The target is the nucleotidyltransferase-like protein from Marinimicrobium.

Target sequence: MTNNDLDRLSAHLANRFPELEICALIGSRARGDAHPDSDWDFAIQWVKAPNDTWSTLTQTETLRLDLANWLSVPAEAIDLVELPTAGLAMRAAVAEEGLPLITRLPWFHFLSRTWRDLEEHYWNDVYAA

Starting binder: SVSREAAEQEIREREEKIRRLERRRADEDGDDERERERRRALERLEFILRRFIAALRKYLARL

Backbone model:
């Protein structure tokens, strides 16, 4: 996927999903080592609403189908990671390797929070040694 | 913008932390295993701080 393709996808997502506050391409396609058959992995975060599991599931499934259509791939080739439920190792991978398609303030807050958590983790190593 | 200023401040703070860690590591000149382990831990922390700075610079480049 070219940088121009990423810009076009970014504009598309911003228009179609105004409640999507984070979307980043991750995995092998973000690293540049994907095979033609590799999945399309995205990390996502919706604008936080009162706890409504069904609404979140519907939004995420709608996004998966929209991405599949845009990329001309089967829906099962799209993998979505919801950042609010991701562990630190996944967050770290997204923060370092992710290619953000939406670069609003929530992305900066996600980066800052994740890297600060990593920094705190490694301070424990210093004090234990 | 607010996010630009915040990212630039984060970078400056991490750069200062790296300078402090480099001075601390240089001052630790012992050679027993405990001291070597501490120096390696300081190096890993410096590496993480440099990666954080790199990530923030990528973010700034896309603003």
């Amino acid at each position: 996927m070219t940088n121009n393709d990423l810009d076009r996808l970014s504009a598309h997502l911003a228009n179609r999903f105004p409640e999507l506050e984070i979307c980043a391409l991750i995995g092998s396609r973000a690293r540049g080592d994907a095979h033609p058959d590799s999945d399309w992995d995205f990390a996502i975060q919706w604008v936080k609403a009162p706890n409504d599991t069904w609404s979140t599931l519907t939004q995420t499934e709608t996004l998966r189908l929209d991405l599949a259509n845009w990329l001309s791939v089967p829906a099962e080739a799209i993998d979505l990671v919801e950042l609010p439920t991701a562990g630190l190792a996944m967050r770290a991978a997204v923060a370092e390797e992710g290619l953000p398609l939406i670069t609003r303030l929530p992305w900066f807050h996600f980066l800052s929070r994740t890297w600060r958590d990593l920094e705190e983790h490694y301070w424990n190593d210093v004090y234990a040694a | 913008s607010v996010s630009r200023e915040a990212a630039e401040q984060e970078i400056r703070e991490r750069e200062e932390k790296i300078r402090r860690l480099e001075r601390r590591r240089a001052d630790e000149d012992g050679d027993d295993e405990r001291e070597r382990e501490r120096r390696r831990a300081l190096e890993r922390l410096e590496f993480i701080l440099r990666r954080f700075i790199a990530a923030l610079r990528k973010y700034l480049a896309r603003l």

All structures and binding changes here are the predictions of a computational model rather than experimental observations.

## Mutant 1: A41I and L45F

With A41I and L45F in its second helix, the binder underperforms the starting sequence in silico. Ile41 keeps alanine's contact with the target's Val126 but loses Asp125. Phe45 still meets the target's Tyr122 and Trp123, trading Val126 for Glu119. Two larger side chains a turn apart may crowd this patch, and neither is kept.

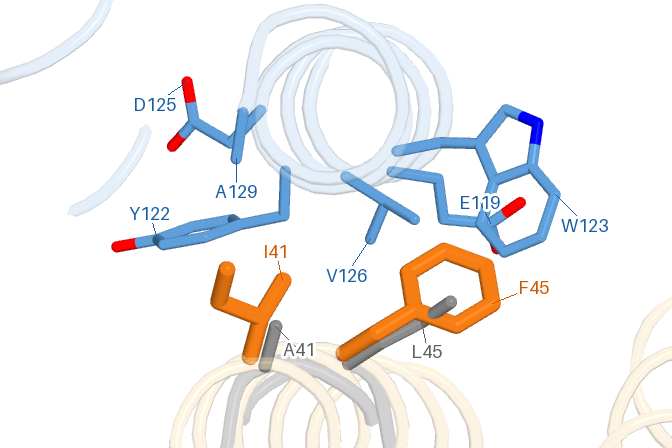
Binder swaps L45F and A41I near the target's Glu119, Tyr122, Trp123, Asp125 and Val126, with old side chains gray, new ones orange and target residues blue. Throughout, dashed lines are the polar contacts of just the one model drawn; the discussion ignores those that don't recur across predictions.

## Mutant 2: A41I and Y59F

Pairing A41I with Y59F is expected to reduce affinity. The binder shifts, and Ile41 only grazes the target. Where Tyr59 lay against the target's Trp107, Phe108 and Leu111, Phe59 meets Leu105 instead, and binder Arg51 loses its salt bridge to the target's Glu96. A41I is common to both losses, which makes it a suspect.

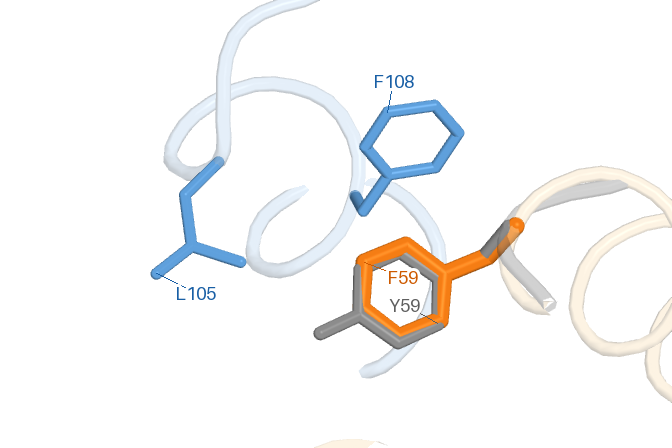
Y59F with the target's Leu105 and Phe108, the old binder overlaid on the new pose.

## Mutant 3: R34Q and A41V

R34Q plus A41V makes the modelled interface deteriorate sharply. Binder Arg34 only brushed the target's Ala129, and glutamine makes no lasting contact. Val41 skims the target's Tyr122 and Val126, whereas alanine nestled against Asp125 and Val126. Branched side chains may fit poorly here, and they also favor helices less than alanine does.

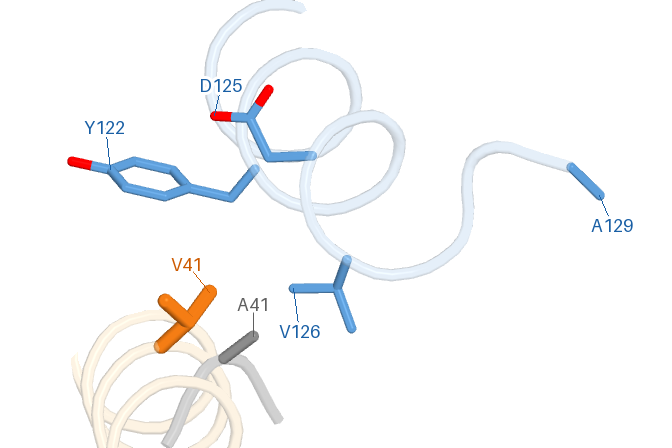
A41V beside the target's Tyr122, Asp125, Val126 and Ala129.

## Mutant 4: L45F and Y59F

Combining L45F and Y59F gives a mutant that outperforms the starting sequence in silico. Phe45 lies against the target's Glu119, Tyr122 and Trp123, while Phe59, lacking tyrosine's hydroxyl, stays with Trp107 and Phe108. Binder Ile48 and Phe52 also gain contact with the target's Glu119.

Both rings now face aromatic patches, which plausibly suit them. Each swap lost earlier alongside A41I, adding to the case against that change. This mutant becomes the parent sequence.

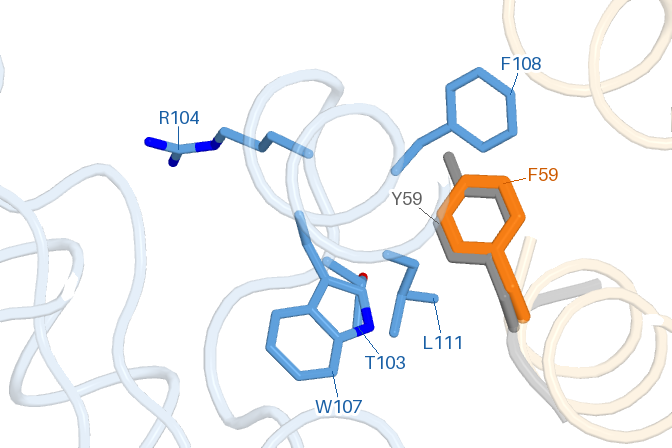
Y59F among the target's Thr103, Arg104, Trp107, Phe108 and Leu111.

## Mutant 5: A41K and R51I

The swaps A41K and R51I are expected to reduce affinity severely. The model cannot place this binder reliably, so only the old contacts offer clues. Lysine puts a long, charged chain where alanine sat against the target's Asp125 and Val126. Isoleucine cannot replace binder Arg51's salt bridge to the target's Glu96. Either could be responsible.

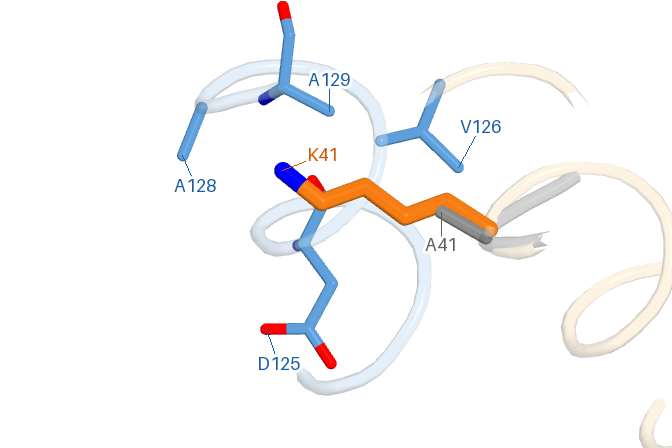
A41K near the target's Asp125 and Val126, with the mutant overlaid on the parent's pose.

## Mutant 6: R14L and R38L

With R14L and R38L, the mutant underperforms the parent sequence by a wide margin in silico. No dependable binding mode emerges. In the parent, Arg14 on the first helix pairs with the target's Glu119, and Arg38 on the second hydrogen-bonds to the backbone of the target's Val126. Leucine's side chain can do neither, though which loss matters is unresolved.

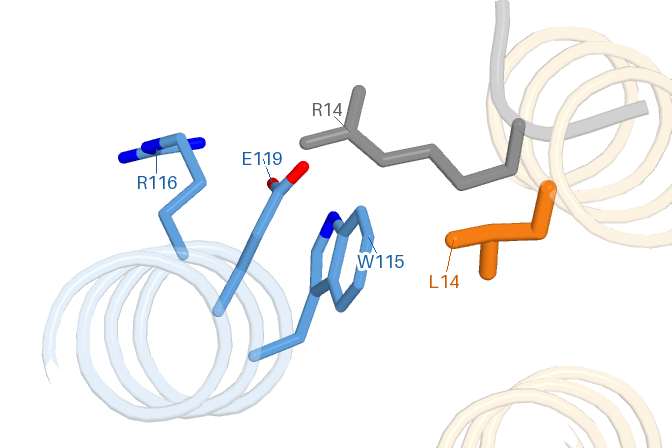
R14L with the target's Trp115, Arg116 and Glu119.

## Mutant 7: F45D and I48Y

Introducing F45D and I48Y causes a steep deterioration of the modelled interface. The binder's placement becomes uncertain. Aspartate removes the ring that met the target's Tyr122 and Trp123 and would put a negative charge near its Glu119. Tyrosine may also be too bulky for Ile48's place among the target's Trp115, Leu118, Glu119 and Tyr122.

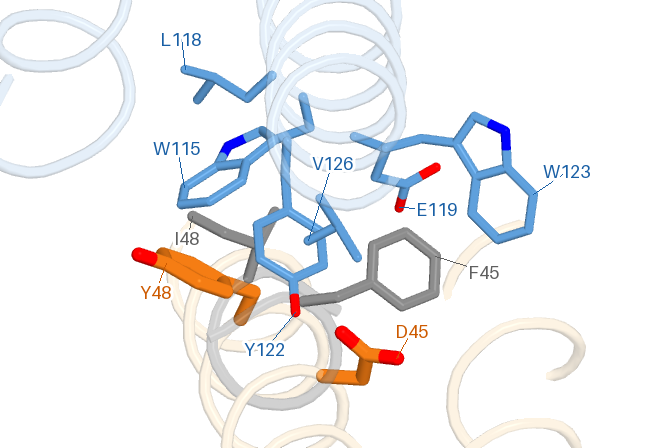
I48Y and F45D with the target's Trp115, Leu118, Glu119, Tyr122 and Trp123.

## Mutant 8: R44W and R51H

For R44W with R51H, the expectation is much lower affinity. Trp44 contacts the target's Tyr122, as arginine already did. His51 keeps the target's Trp115 but loses the salt bridge to Glu96, probably because histidine is shorter and mostly uncharged. The binder also moves, pulling its Ala6 and Ala7 off the target's Phe108.

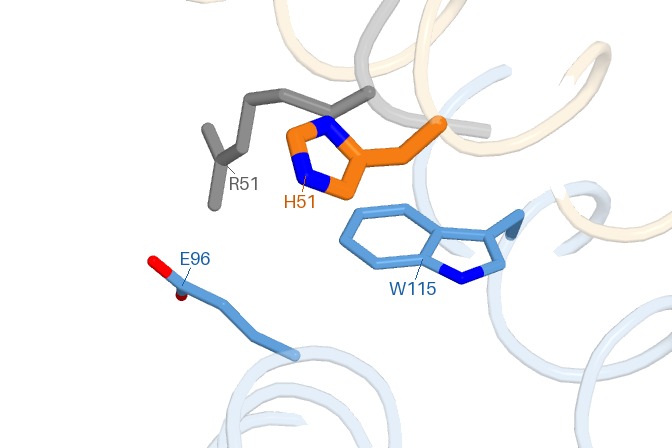
R51H beside the target's Glu96 and Trp115.

## Mutant 9: E10D and F52L

E10D and F52L, one on each helix, together underperform badly in silico. Asp10 preserves the salt bridge to the target's Arg116, and Leu52 still meets Ser112 and Trp115, exchanging Glu119 for Arg116. However, the binder shifts, and its Ala6 and Ala7 leave the target's Phe108. Smaller side chains may hold their partners only by drawing the helices out of place.

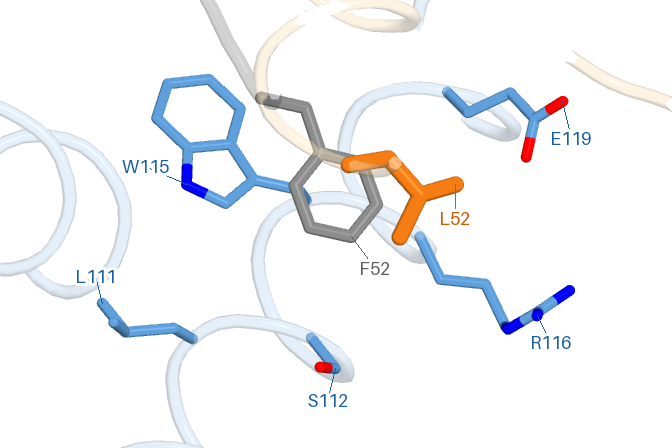
F52L with the target's Leu111, Ser112, Trp115, Arg116 and Glu119.

## Mutant 10: F45L and L49K

The modelled interface deteriorates drastically with F45L and L49K. There is no trustworthy pose to inspect. Leu45 was compatible with a defined pose in the starting binder, so suspicion leans toward Lys49. Although Leu49 touches the target's acidic Glu119, it may be serving as a hydrophobic filler that a charged side chain cannot replace.

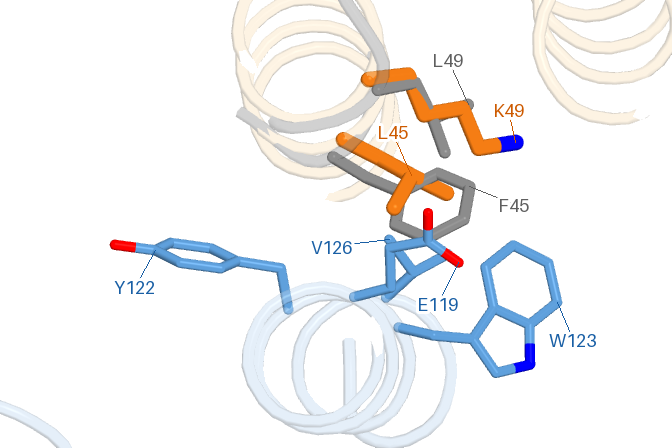
F45L and L49K near the target's Glu119, Tyr122, Trp123 and Val126, with the mutant overlaid on the parent's pose.

## Mutant 11: F45E and R51Y

F45E together with R51Y is expected to cost a great deal of affinity. The model again fails to settle on a complex. Glutamate would bring an acid to the target's aromatic patch, close to its Glu119, while tyrosine lacks the positive charge that paired binder Arg51 with the target's Glu96. Both echo earlier losses, but neither is tested alone.

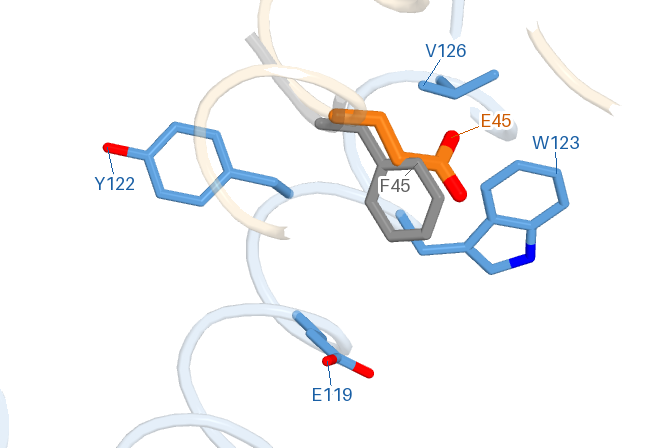
F45E near the target's Glu119, Tyr122 and Trp123, with the mutant overlaid on the parent's pose.

## Mutant 12: S3L and L56F

With S3L and L56F, the modelled interface improves. Near the start of the first helix, Ser3 hardly reached the target's Leu105 and Phe108, whereas leucine rests against both. On the second helix, Phe56 keeps leucine's contact with the target's Phe108 and extends to Leu111, Ser112 and Trp115.

Covering more of this largely hydrophobic surface presumably outweighs the contacts that binder Ala7 and Ile48 give up. Both swaps enter the parent sequence.

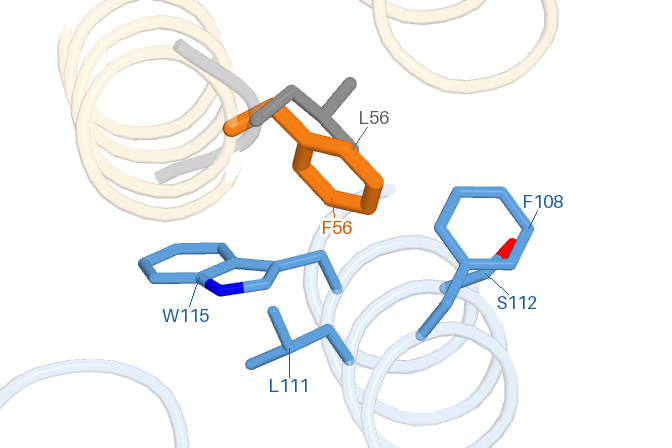
L56F with the target's Phe108, Leu111, Ser112 and Trp115.

## Mutant 13: L42K and A55G

A mutant carrying L42K and A55G heavily underperforms the new parent in silico. Lys42 still touches the target's Val126, but brings a charge to a nonpolar partner. Gly55 lacks the methyl group that rested on the target's Trp115 and makes only glancing contact. Glycine may also loosen the helix.

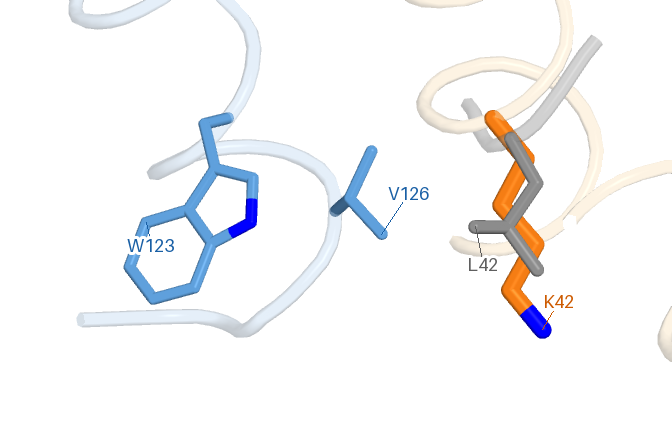
L42K beside the target's Trp123 and Val126.

## Mutant 14: K17S and F56M

K17S and F56M leave predicted affinity essentially unchanged. Binder Ser17 gives up lysine's salt bridge to the target's Glu119. Met56 holds the target's Phe108 and Leu111 but not Ser112 or Trp115, which binder Phe52 and Ile48, respectively, pick up. That repacking may compensate, and the bridge looks dispensable in this setting. The parent sequence stays as it is.

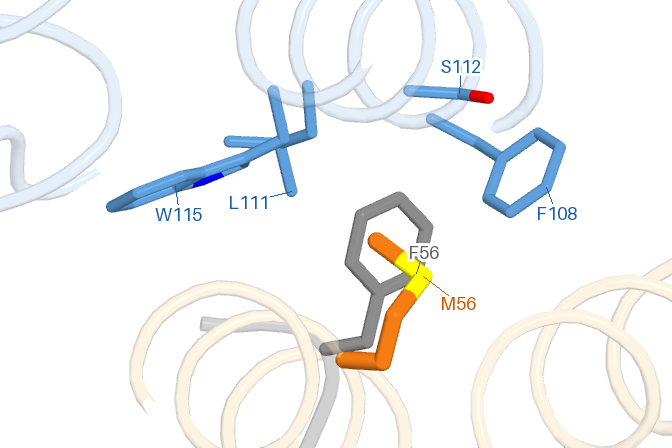
F56M with the target's Phe108, Leu111, Ser112 and Trp115.

## Mutant 15: I48Q and F52M

After I48Q and F52M, the modelled interface deteriorates markedly. Gln48 stays against the target's Tyr122, but is polar where isoleucine was hydrophobic. Met52 keeps the target's Trp115 and exchanges Arg116 for Leu118 and Glu119. The retained contacts say little about so large a drop, though a flexible chain may be a poor substitute for a flat ring beside tryptophan.

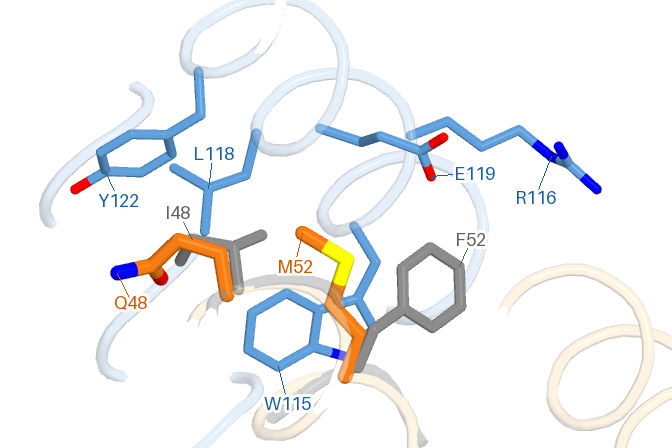
F52M and I48Q with the target's Trp115, Arg116, Leu118, Glu119 and Tyr122.

## Mutant 16: L42V and L49V

Shortening two leucines with L42V and L49V is expected to reduce affinity. Val42 and Val49 keep the same target partners, Val126 and Glu119, although binder Phe56 loses the target's Trp115. The contacts offer little explanation, but valine's shorter reach and weaker helix preference could contribute.

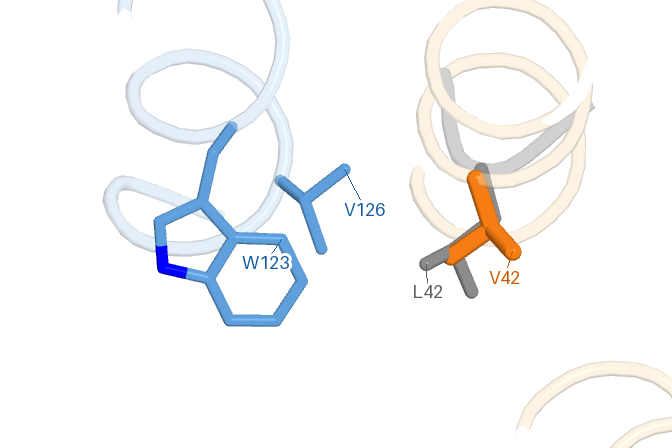
L42V beside the target's Trp123 and Val126.

## Mutant 17: K17Q and F59M

The K17Q and F59M mutant underperforms the parent sequence in silico. Gln17 turns the salt bridge with the target's Glu119 into a hydrogen bond, and Met59 keeps the target's Trp107 and Phe108 but loses Leu111. The binder shifts, breaking the salt bridges from its Glu10 and Arg14 to the target's Arg116 and Glu119. Since mutant 14 tolerated losing Lys17, the missing ring at 59 is the likelier cause.

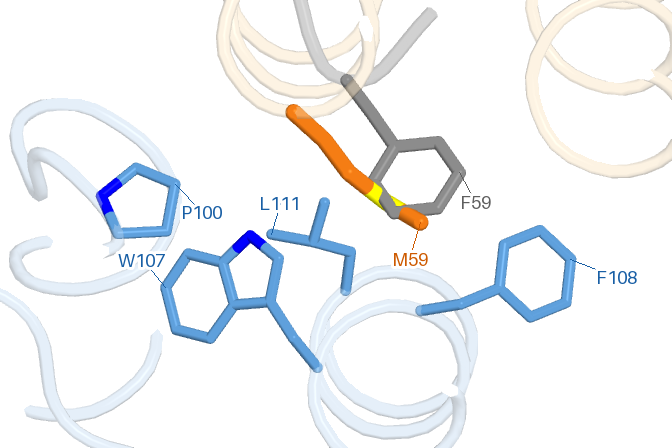
F59M with the target's Pro100, Trp107, Phe108 and Leu111.

## Mutant 18: A6M and R14L

A6M and R14L, both on the first helix, are expected to enhance affinity. Met6 offers the target's Phe108 a longer hydrophobic chain than alanine did. Leu14 gives up the salt bridge to the target's Glu119, but also removes a positive charge beside its Arg116, and settles against Trp115. The pose shifts, bringing binder Ala7 and Glu10 onto the target's Phe108, while binder Phe45 leaves Trp123.

Both swaps are kept. R14L was also in mutant 6, so that loss may owe more to R38L, although the parent differed.

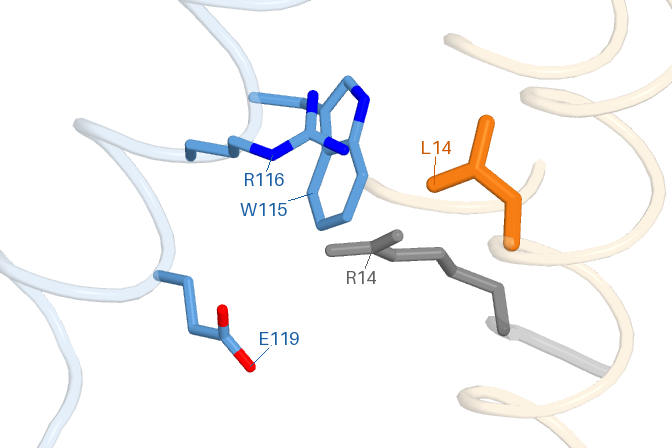
R14L with the target's Trp115, Arg116 and Glu119.

## What this target wants from a binder

Mutant 18 is the best design overall, carrying S3L, A6M, R14L, L45F, L56F and Y59F. It far outperforms the starting binder in silico, with a confidently modelled interface.

Final binder: SVLREMAEQEIRELEEKIRRLERRRADEDGDDERERERRRALERFEFILRRFIAAFRKFLARL

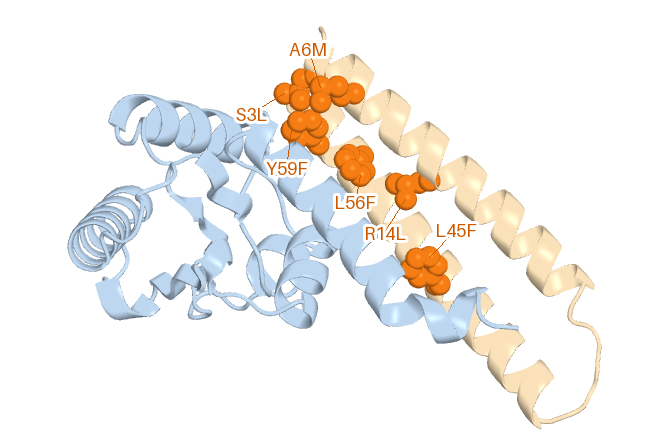
The final complex, with the target pale blue, the binder pale orange and side chains that differ from the start as orange spheres.

The predictions favor broad hydrophobic coverage of the target helix running from Leu105 to Tyr127. On the binder's second helix, that means phenylalanine at 45 against the target's Tyr122, at 52 against Trp115, and at 59 against Trp107 and Phe108. Position 56 suits phenylalanine, with methionine apparently tolerated. On the first helix, Leu3 and Met6 cover the target's Phe108, and Leu14 meets its Trp115.

The predictions also favor keeping the binder's alanines at 41 and 55, leucines at 42 and 49, and isoleucine at 48. Among polar contacts, binder Arg51 with the target's Glu96 has the most support, since every mutant replacing it fares much worse. Binder Glu10, paired with the target's Arg116, and binder Arg38, hydrogen-bonded to the target's backbone, also look worth retaining.

The model disfavors larger residues at binder position 41, acids at 45, lysine at 42 or 49, glycine at 55, and removing the rings at 52 or 59. Because every mutant carries two swaps, these preferences are inferences from patterns across pairs.